A binder for this site has to cover aromatic and aliphatic side chains while accommodating the charged groups scattered among them. The target is a DNA-binding helix-turn-helix protein from Negativicutes, or possibly one domain of it, and the binder is a helical miniprotein of 81 residues. Every gain, loss and unchanged result below, like every structure, is computed rather than measured.

Target sequence: MKTWDDYKRHVKDISDQDRRNMEEIEEAAAIVASLIRRRQELGLSQRALAERCGIPQSSVVRMETMKTRPKLDTLIKITQALNLKLQLTVPAS

Starting binder, the first working design: MSPLGRILQVAADGRAYLSRAAEGEVELTEEARREIRRRARAVDPPLVDFLTEVMEMVERGEAEAVREQAEEAQRLFNAAQ

Computed backbone of the complex, before any changes:
């Protein structure tokens, strides 16, 4: 077990429930990581992003640490402030 | 706390300490290494091997990589709550 990806793969093999839970968490975490990366690319502080969205800075901090699960409306405000567009895609098989 | 949550908590706590050590904020003593391994073994023995590799990354001076992985691990633990 040598990398974080190797360990995450191991966790998904502990049980079917752990696999499903971990896959959901990873997908959500990947979205949050992309939002953080985009904010940094734009040179925005968490405070500046919150101001653009009309939400408290603490809400941005809690979203970026995944201490809260934002409502869809809040997520849309955040992506618009970051010049991003949410889209759903069908995965390749 | 769920079993997955306990595993992710120990992984996140261990990586956070190791990230601080990589940035020189704390010392990675043999006592700290033993405690990190002890906690990992108690929840999921394969976590010991992974955290040992992270300790090697700290010794190699790979501070940014350790920090980035620690932040991801913390998000995963928070999401599991």
């Amino acid at each position: 077990m040598k990398t974080w990806d190797d360990y995450k793969r191991h966790v998904k093999d502990i049980s079917d429930q752990d696999r499903r839970n971990m896959e959901e968490i990873e997908e959500a975490a990947a979205i949050v990581a992309s939002l953080i990366r985009r904010r940094q690319e734009l040179g925005l502080s968490q405070r500046a992003l919150a101001e653009r969205c009309g939400i408290p800075q603490s809400s941005v901090v809690r979203m970026e640490t995944m201490k809260t699960r934002p409502k869809l409306d809040t997520l849309i405000k955040i992506t618009q402030a970051l010049n991003l567009k949410l889209q759903l895609t069908v995965p390749a098989s | 706390m769920s079993p997955l949550g306990r595993i992710l908590q120990v992984a996140a706590d261990g990586r956070a300490y190791l990230s601080r050590a990589a940035e020189g904020e704390v010392e990675l003593t043999e006592e700290a290494r033993r405690e990190i391994r002890r906690r990992a073994r108690a929840v999921d023995p394969p976590l010991v091997d992974f955290l040992t590799e992270v300790m090697e990354m700290v010794e190699r001076g790979e501070a940014e990589a350790v920090r980035e992985q620690a932040e991801e691990a913390q998000r995963l633990f928070n999401a599991a709550q």

The first candidate combines D44L and F50T. Binder D44, in a loop, hydrogen-bonds to target Y7 and H10, while F50 in helix 3 lies against target T3, W4 and Y7. The pair is predicted to impair binding and is dropped. No reliable binding geometry emerges; losing either the hydrogen bonds or the ring could be responsible.

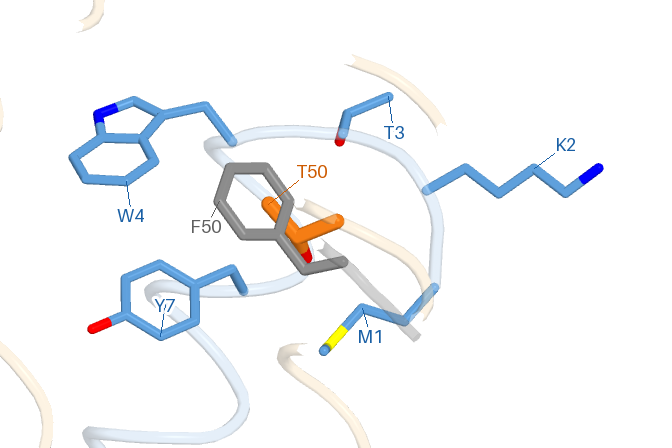
F50T beside target M1, K2, T3, W4 and Y7, with the old side chain gray, the new one orange and target residues blue. Each close-up shows one of several predicted models, with close polar atoms joined by dashes; the text follows the consensus of the predictions, so the two can differ.

V66I alters a helix 4 residue that has no lasting contact with the target. The modelled interface improves, and the mutation joins the working design. Isoleucine makes no steady contact either, so the contacts do not explain the gain.

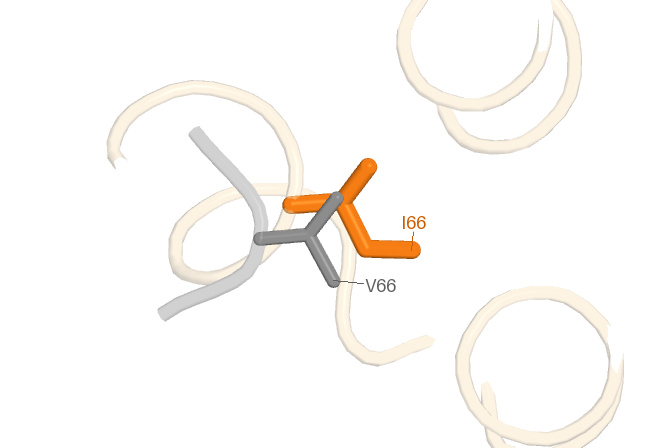
V66I, with no target residue near enough to draw.

E53Y replaces a helix 3 glutamate resting against target K2, and A80T a helix 4 alanine grazing target I25. Predicted binding is essentially unchanged, and neither is kept. Both new residues only brush those same partners, apparently adding little, while binder P46 loses target M1 and binder A79 loses target M66.

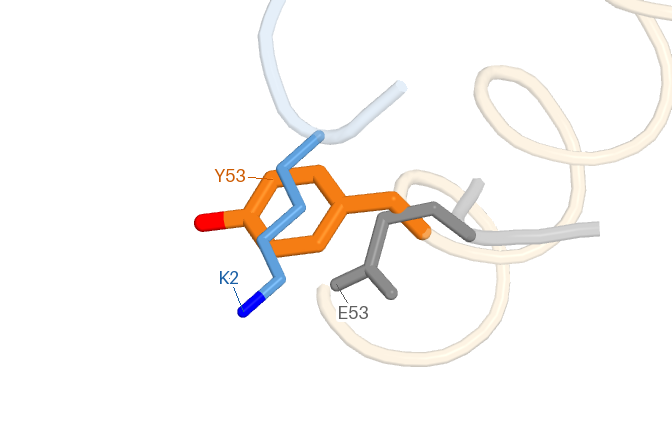
E53Y next to target K2.

The next candidate pairs E56R, at a helix 3 position without steady target contact, with L76F in helix 4, where leucine touches target W4 and I25. Together they are predicted to stabilize the complex, and both are retained. F76 keeps those partners and adds target K8, M22, E26 and A29. Binder F50 picks up target Y7, while binder N78 loses target M66. The larger ring plausibly fills the site better, although neither mutation is tested alone.

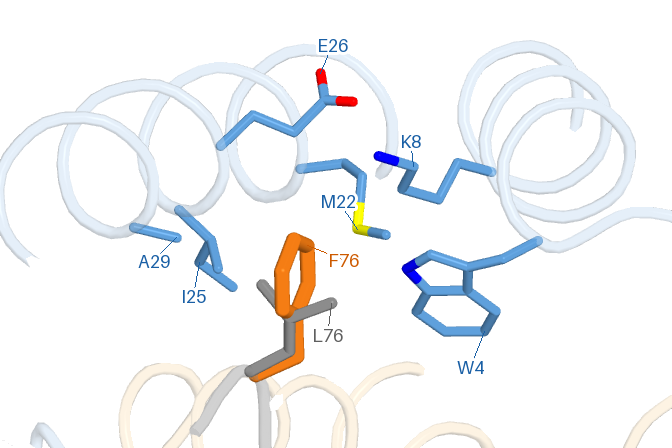
L76F among target W4, K8, M22, I25, E26 and A29.

L8I changes a helix 1 leucine that skims target W4, M22 and I25, and P46A removes a helix 3 proline lying against target H10. The modelled interface deteriorates sharply, and both are discarded. The binder cannot be placed with confidence. Proline's rigidity or leucine's shape may help seat the helices.

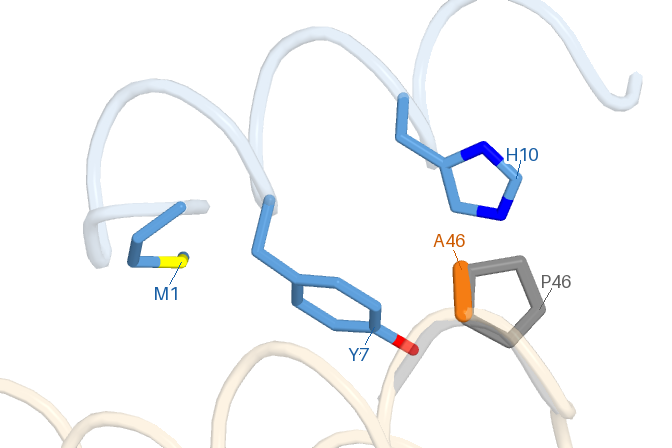
P46A near target M1, Y7 and H10.

In helix 4, Q69M replaces a glutamine with no regular target partner. It is predicted to impair binding and is not adopted. Methionine finds no partner either, but binder L4 and F50 lose target N21 and Y7, respectively, suggesting an indirect effect.

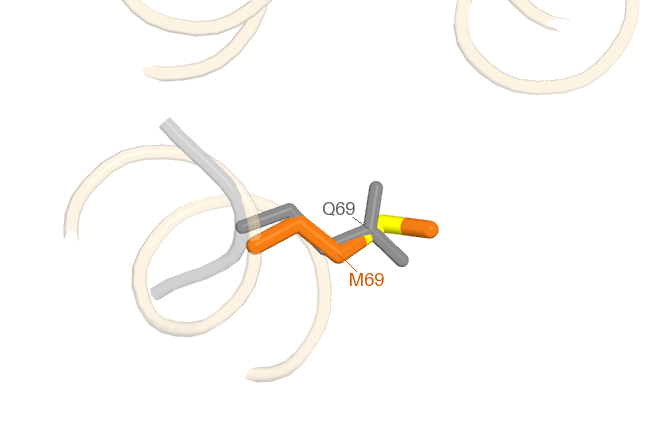
Q69M, with no target residue within drawing distance.

E53F and E72F exchange two glutamates, the first touching target K2 and the second, in helix 4, hydrogen-bonding to target W4. This candidate is predicted to destabilize the complex severely and is rejected. It has no dependable bound arrangement. Phenylalanine's side chain cannot supply the hydrogen bond, which may be part of the cost.

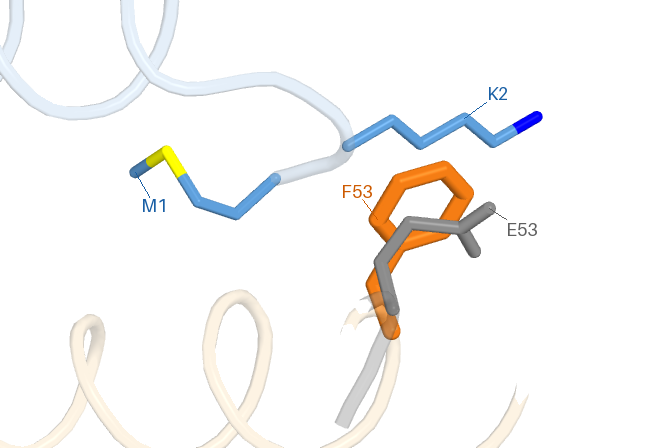
E53F beside target M1 and K2.

F50G removes the ring that covers target T3, W4 and Y7. The modelled interface deteriorates, so phenylalanine stays. Glycine merely grazes target M1 and K2, and binder D44 loses packing against target H10. Binder E72 gains packing with target W4 and a salt bridge to target K8, apparently too little to replace the ring.

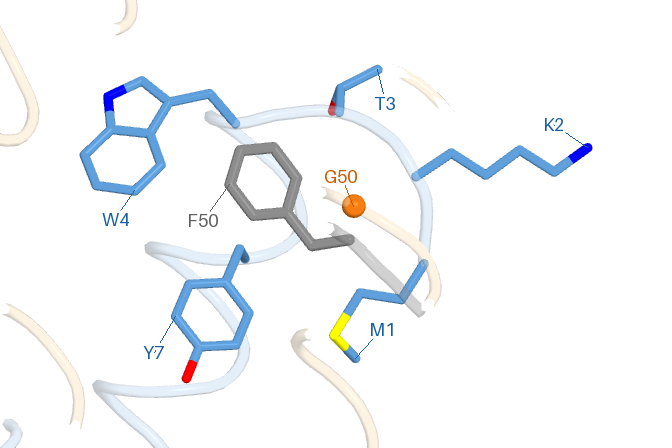
F50G with target M1, K2, T3, W4 and Y7.

L4R puts a positive charge in helix 1, where leucine meets target N21. Binding is predicted to be greatly impaired, and the leucine is kept. The model settles on no trustworthy placement. With target V11, M22 and I25 nearby, the surroundings are probably too nonpolar for arginine.

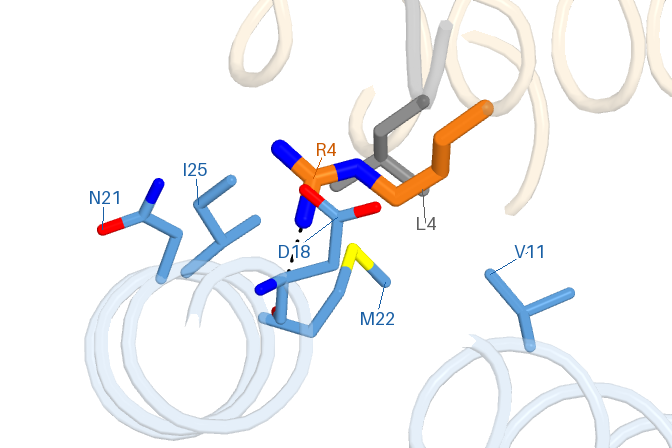
L4R amid target V11, D18, N21, M22 and I25.

E72M and N78Y both alter helix 4. Binder E72 hydrogen-bonds to target W4, while N78 bonds to the backbone of target T65 and touches target K67. The modelled interface deteriorates markedly, and the working design stands. M72 just reaches target A29, Y78 lies against target M66 and K67, and both hydrogen bonds vanish, a likely cost. Binder F50 loses target Y7 and binder F76 loses target W4, though other contacts form with target W4 and M1.

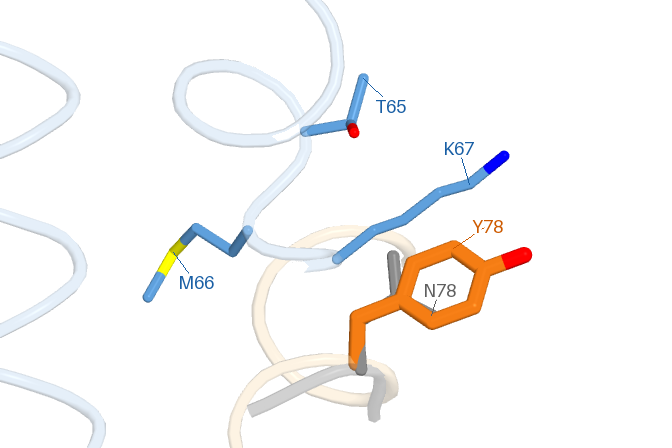
N78Y alongside target T65, M66 and K67.

A11V enlarges a helix 1 alanine that lacks steady target contact. The mutation is predicted to improve binding and is carried forward. Valine now rests against target W4, while binder R15 loses its packing there. The added methyl groups probably give the indole a closer nonpolar neighbor.

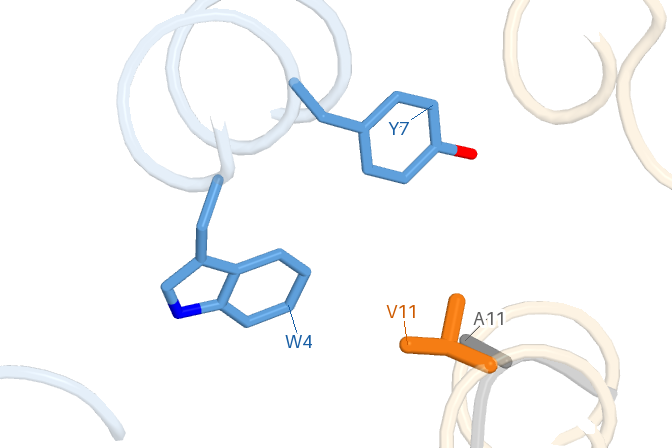
A11V near target W4 and Y7.

E23R in helix 1 comes with Q69M; neither original residue consistently meets the target. The combination is predicted to destabilize the complex and is set aside. Neither replacement engages the target, and the one added contact, binder E72 against target W4, does not explain the decline.

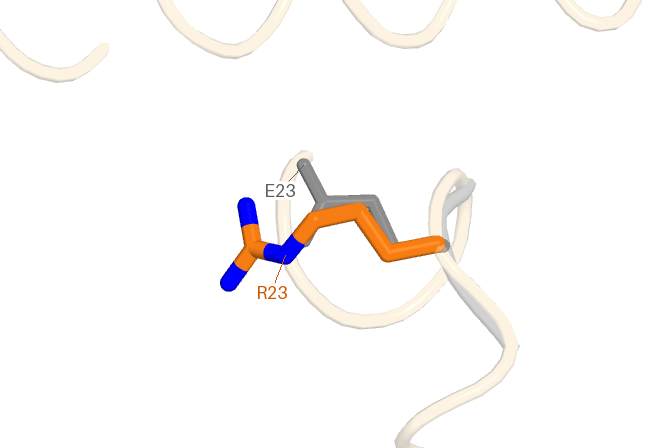
E23R, with no target residue close enough to show.

Another candidate joins Q69M to A42E in helix 2, again at positions without stable target contacts. The modelled interface deteriorates, and both are left out. The new side chains gain no partners, while binder E72 again adds packing with target W4. The shared methionine is a possible cause.

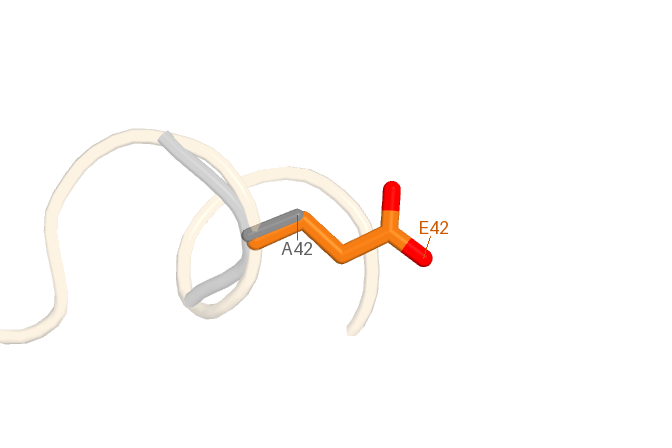
A42E, with no target residue in drawing range.

Q69M is then tried alone on the working design containing binder V11, where the glutamine still has no steady partner. It is predicted to impair binding, so glutamine remains. No contact change accounts for this, but the methionine alone could explain the two preceding results.

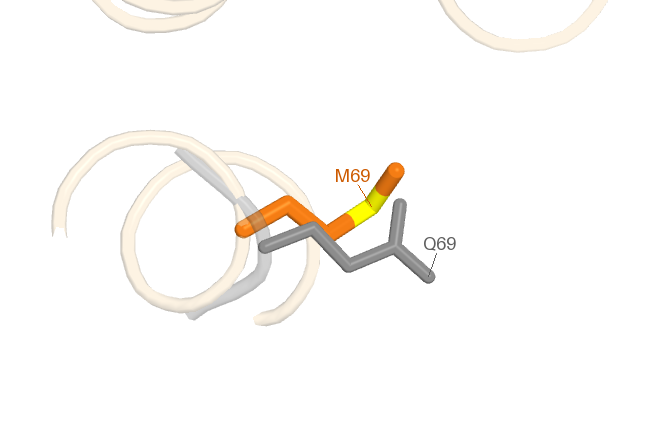
Q69M, with no target residue near enough to appear.

D13E in helix 1 and T29S in a loop are conservative changes to residues with no persistent target contact. The modelled interface is about as good as before, and neither is taken up. The replacements also stay clear of the target, consistent with the neutral result.

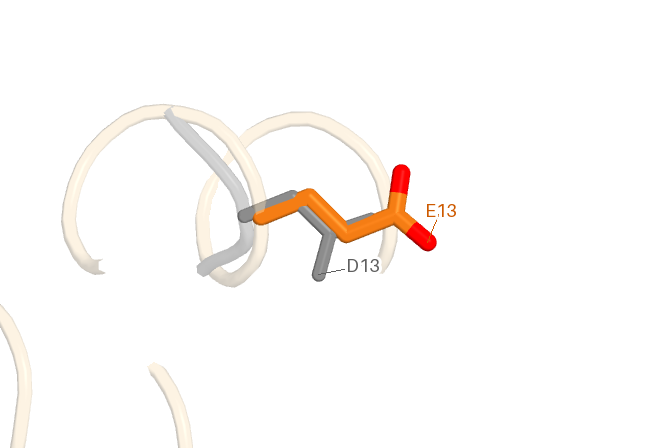
D13E, with no target residue close enough to include.

F50V and N78S shrink two side chains: F50, here touching target T3 and W4, and N78, bonded to the target T65 backbone and touching target K67. They are predicted to destabilize the complex strongly and are discarded. Valine contacts target W4 and Y7, and binder E72 gains a salt bridge to target K8, but serine holds no contact. It is probably too short for the backbone bond, though the lost ring may also matter.

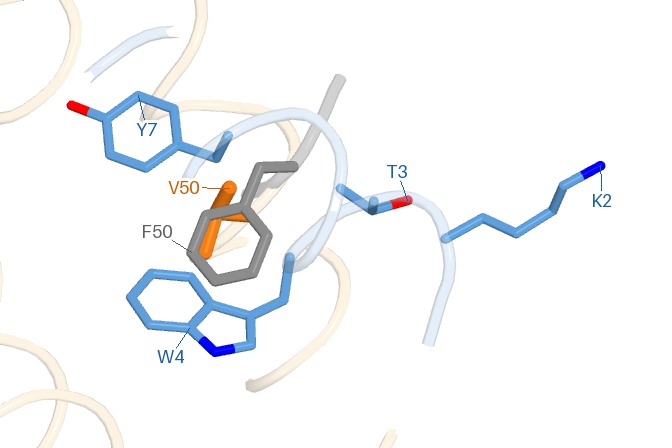
F50V with target K2, T3, W4 and Y7.

E72Y changes only the glutamate hydrogen-bonded to target W4. The modelled interface deteriorates steeply, and glutamate is retained. Tyrosine lies against target W4 and A29 without that bond. Binder F76 loses target W4 and K8, and binder D44 loses packing with target H10, although binder R75 gains target I36. The missing bond and crowding of F76 are plausible causes.

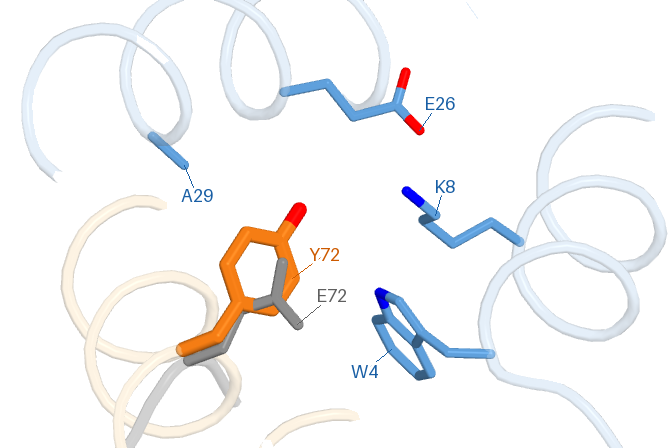
E72Y among target W4, K8, E26 and A29.

R15L replaces a helix 1 arginine now only brushing target W4, and T29S returns at its noncontacting loop position. The pair is predicted to improve binding and enters the working design. Neither new residue steadily touches the target, but binder Q69 and E72 close against target W4, and E72 forms a salt bridge with target K8. Removing arginine may let these residues settle; the earlier neutral candidate containing T29S hints at this without isolating R15L.

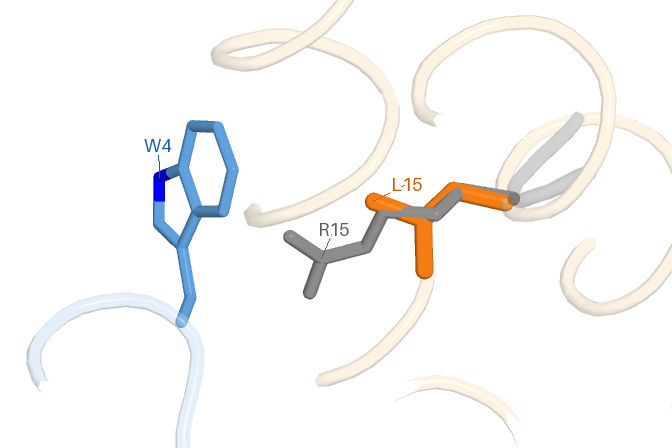
R15L beside target W4.

This design is the best overall. It carries A11V, R15L, T29S, E56R, V66I and L76F, its interface is modelled with confidence, and its predicted binding is far better than that of the starting binder.

Final sequence: MSPLGRILQVVADGLAYLSRAAEGEVELSEEARREIRRRARAVDPPLVDFLTEVMRMVERGEAEAIREQAEEAQRFFNAAQ

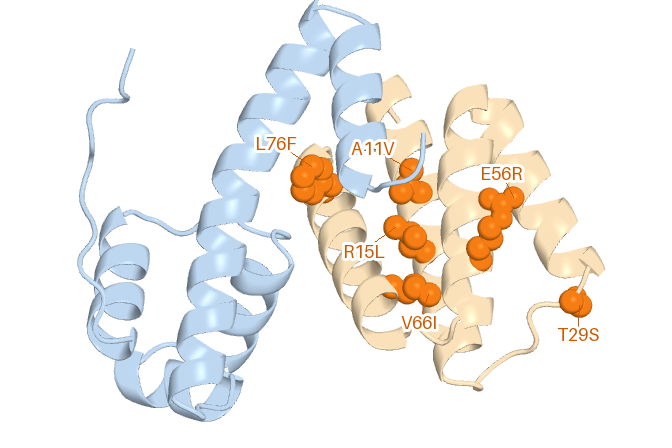
The whole final complex, with the target pale blue, the binder pale orange and side chains differing from the start as orange spheres.

The predictions favor a binder that surrounds target W4: a compact nonpolar valine at binder position 11, phenylalanine at 50 spanning target W4 and Y7, and probably phenylalanine at 76 reaching toward target M22, I25 and A29. Beside this packing they favor specific polar partners. Glutamate at 72 hydrogen-bonds to target W4 and pairs with target K8. On evidence from paired mutations only, aspartate at 44 suits target Y7 and H10, proline at 46 suits target H10, and asparagine at 78 suits the target T65 backbone. Position 4 does well with leucine against target N21 and M22.

The predictions disfavor arginine at binder position 4, small residues at 50, bulky uncharged residues at 72 and methionine at 69. They also favor isoleucine over valine at 66, so positions without steady target contact deserve testing too.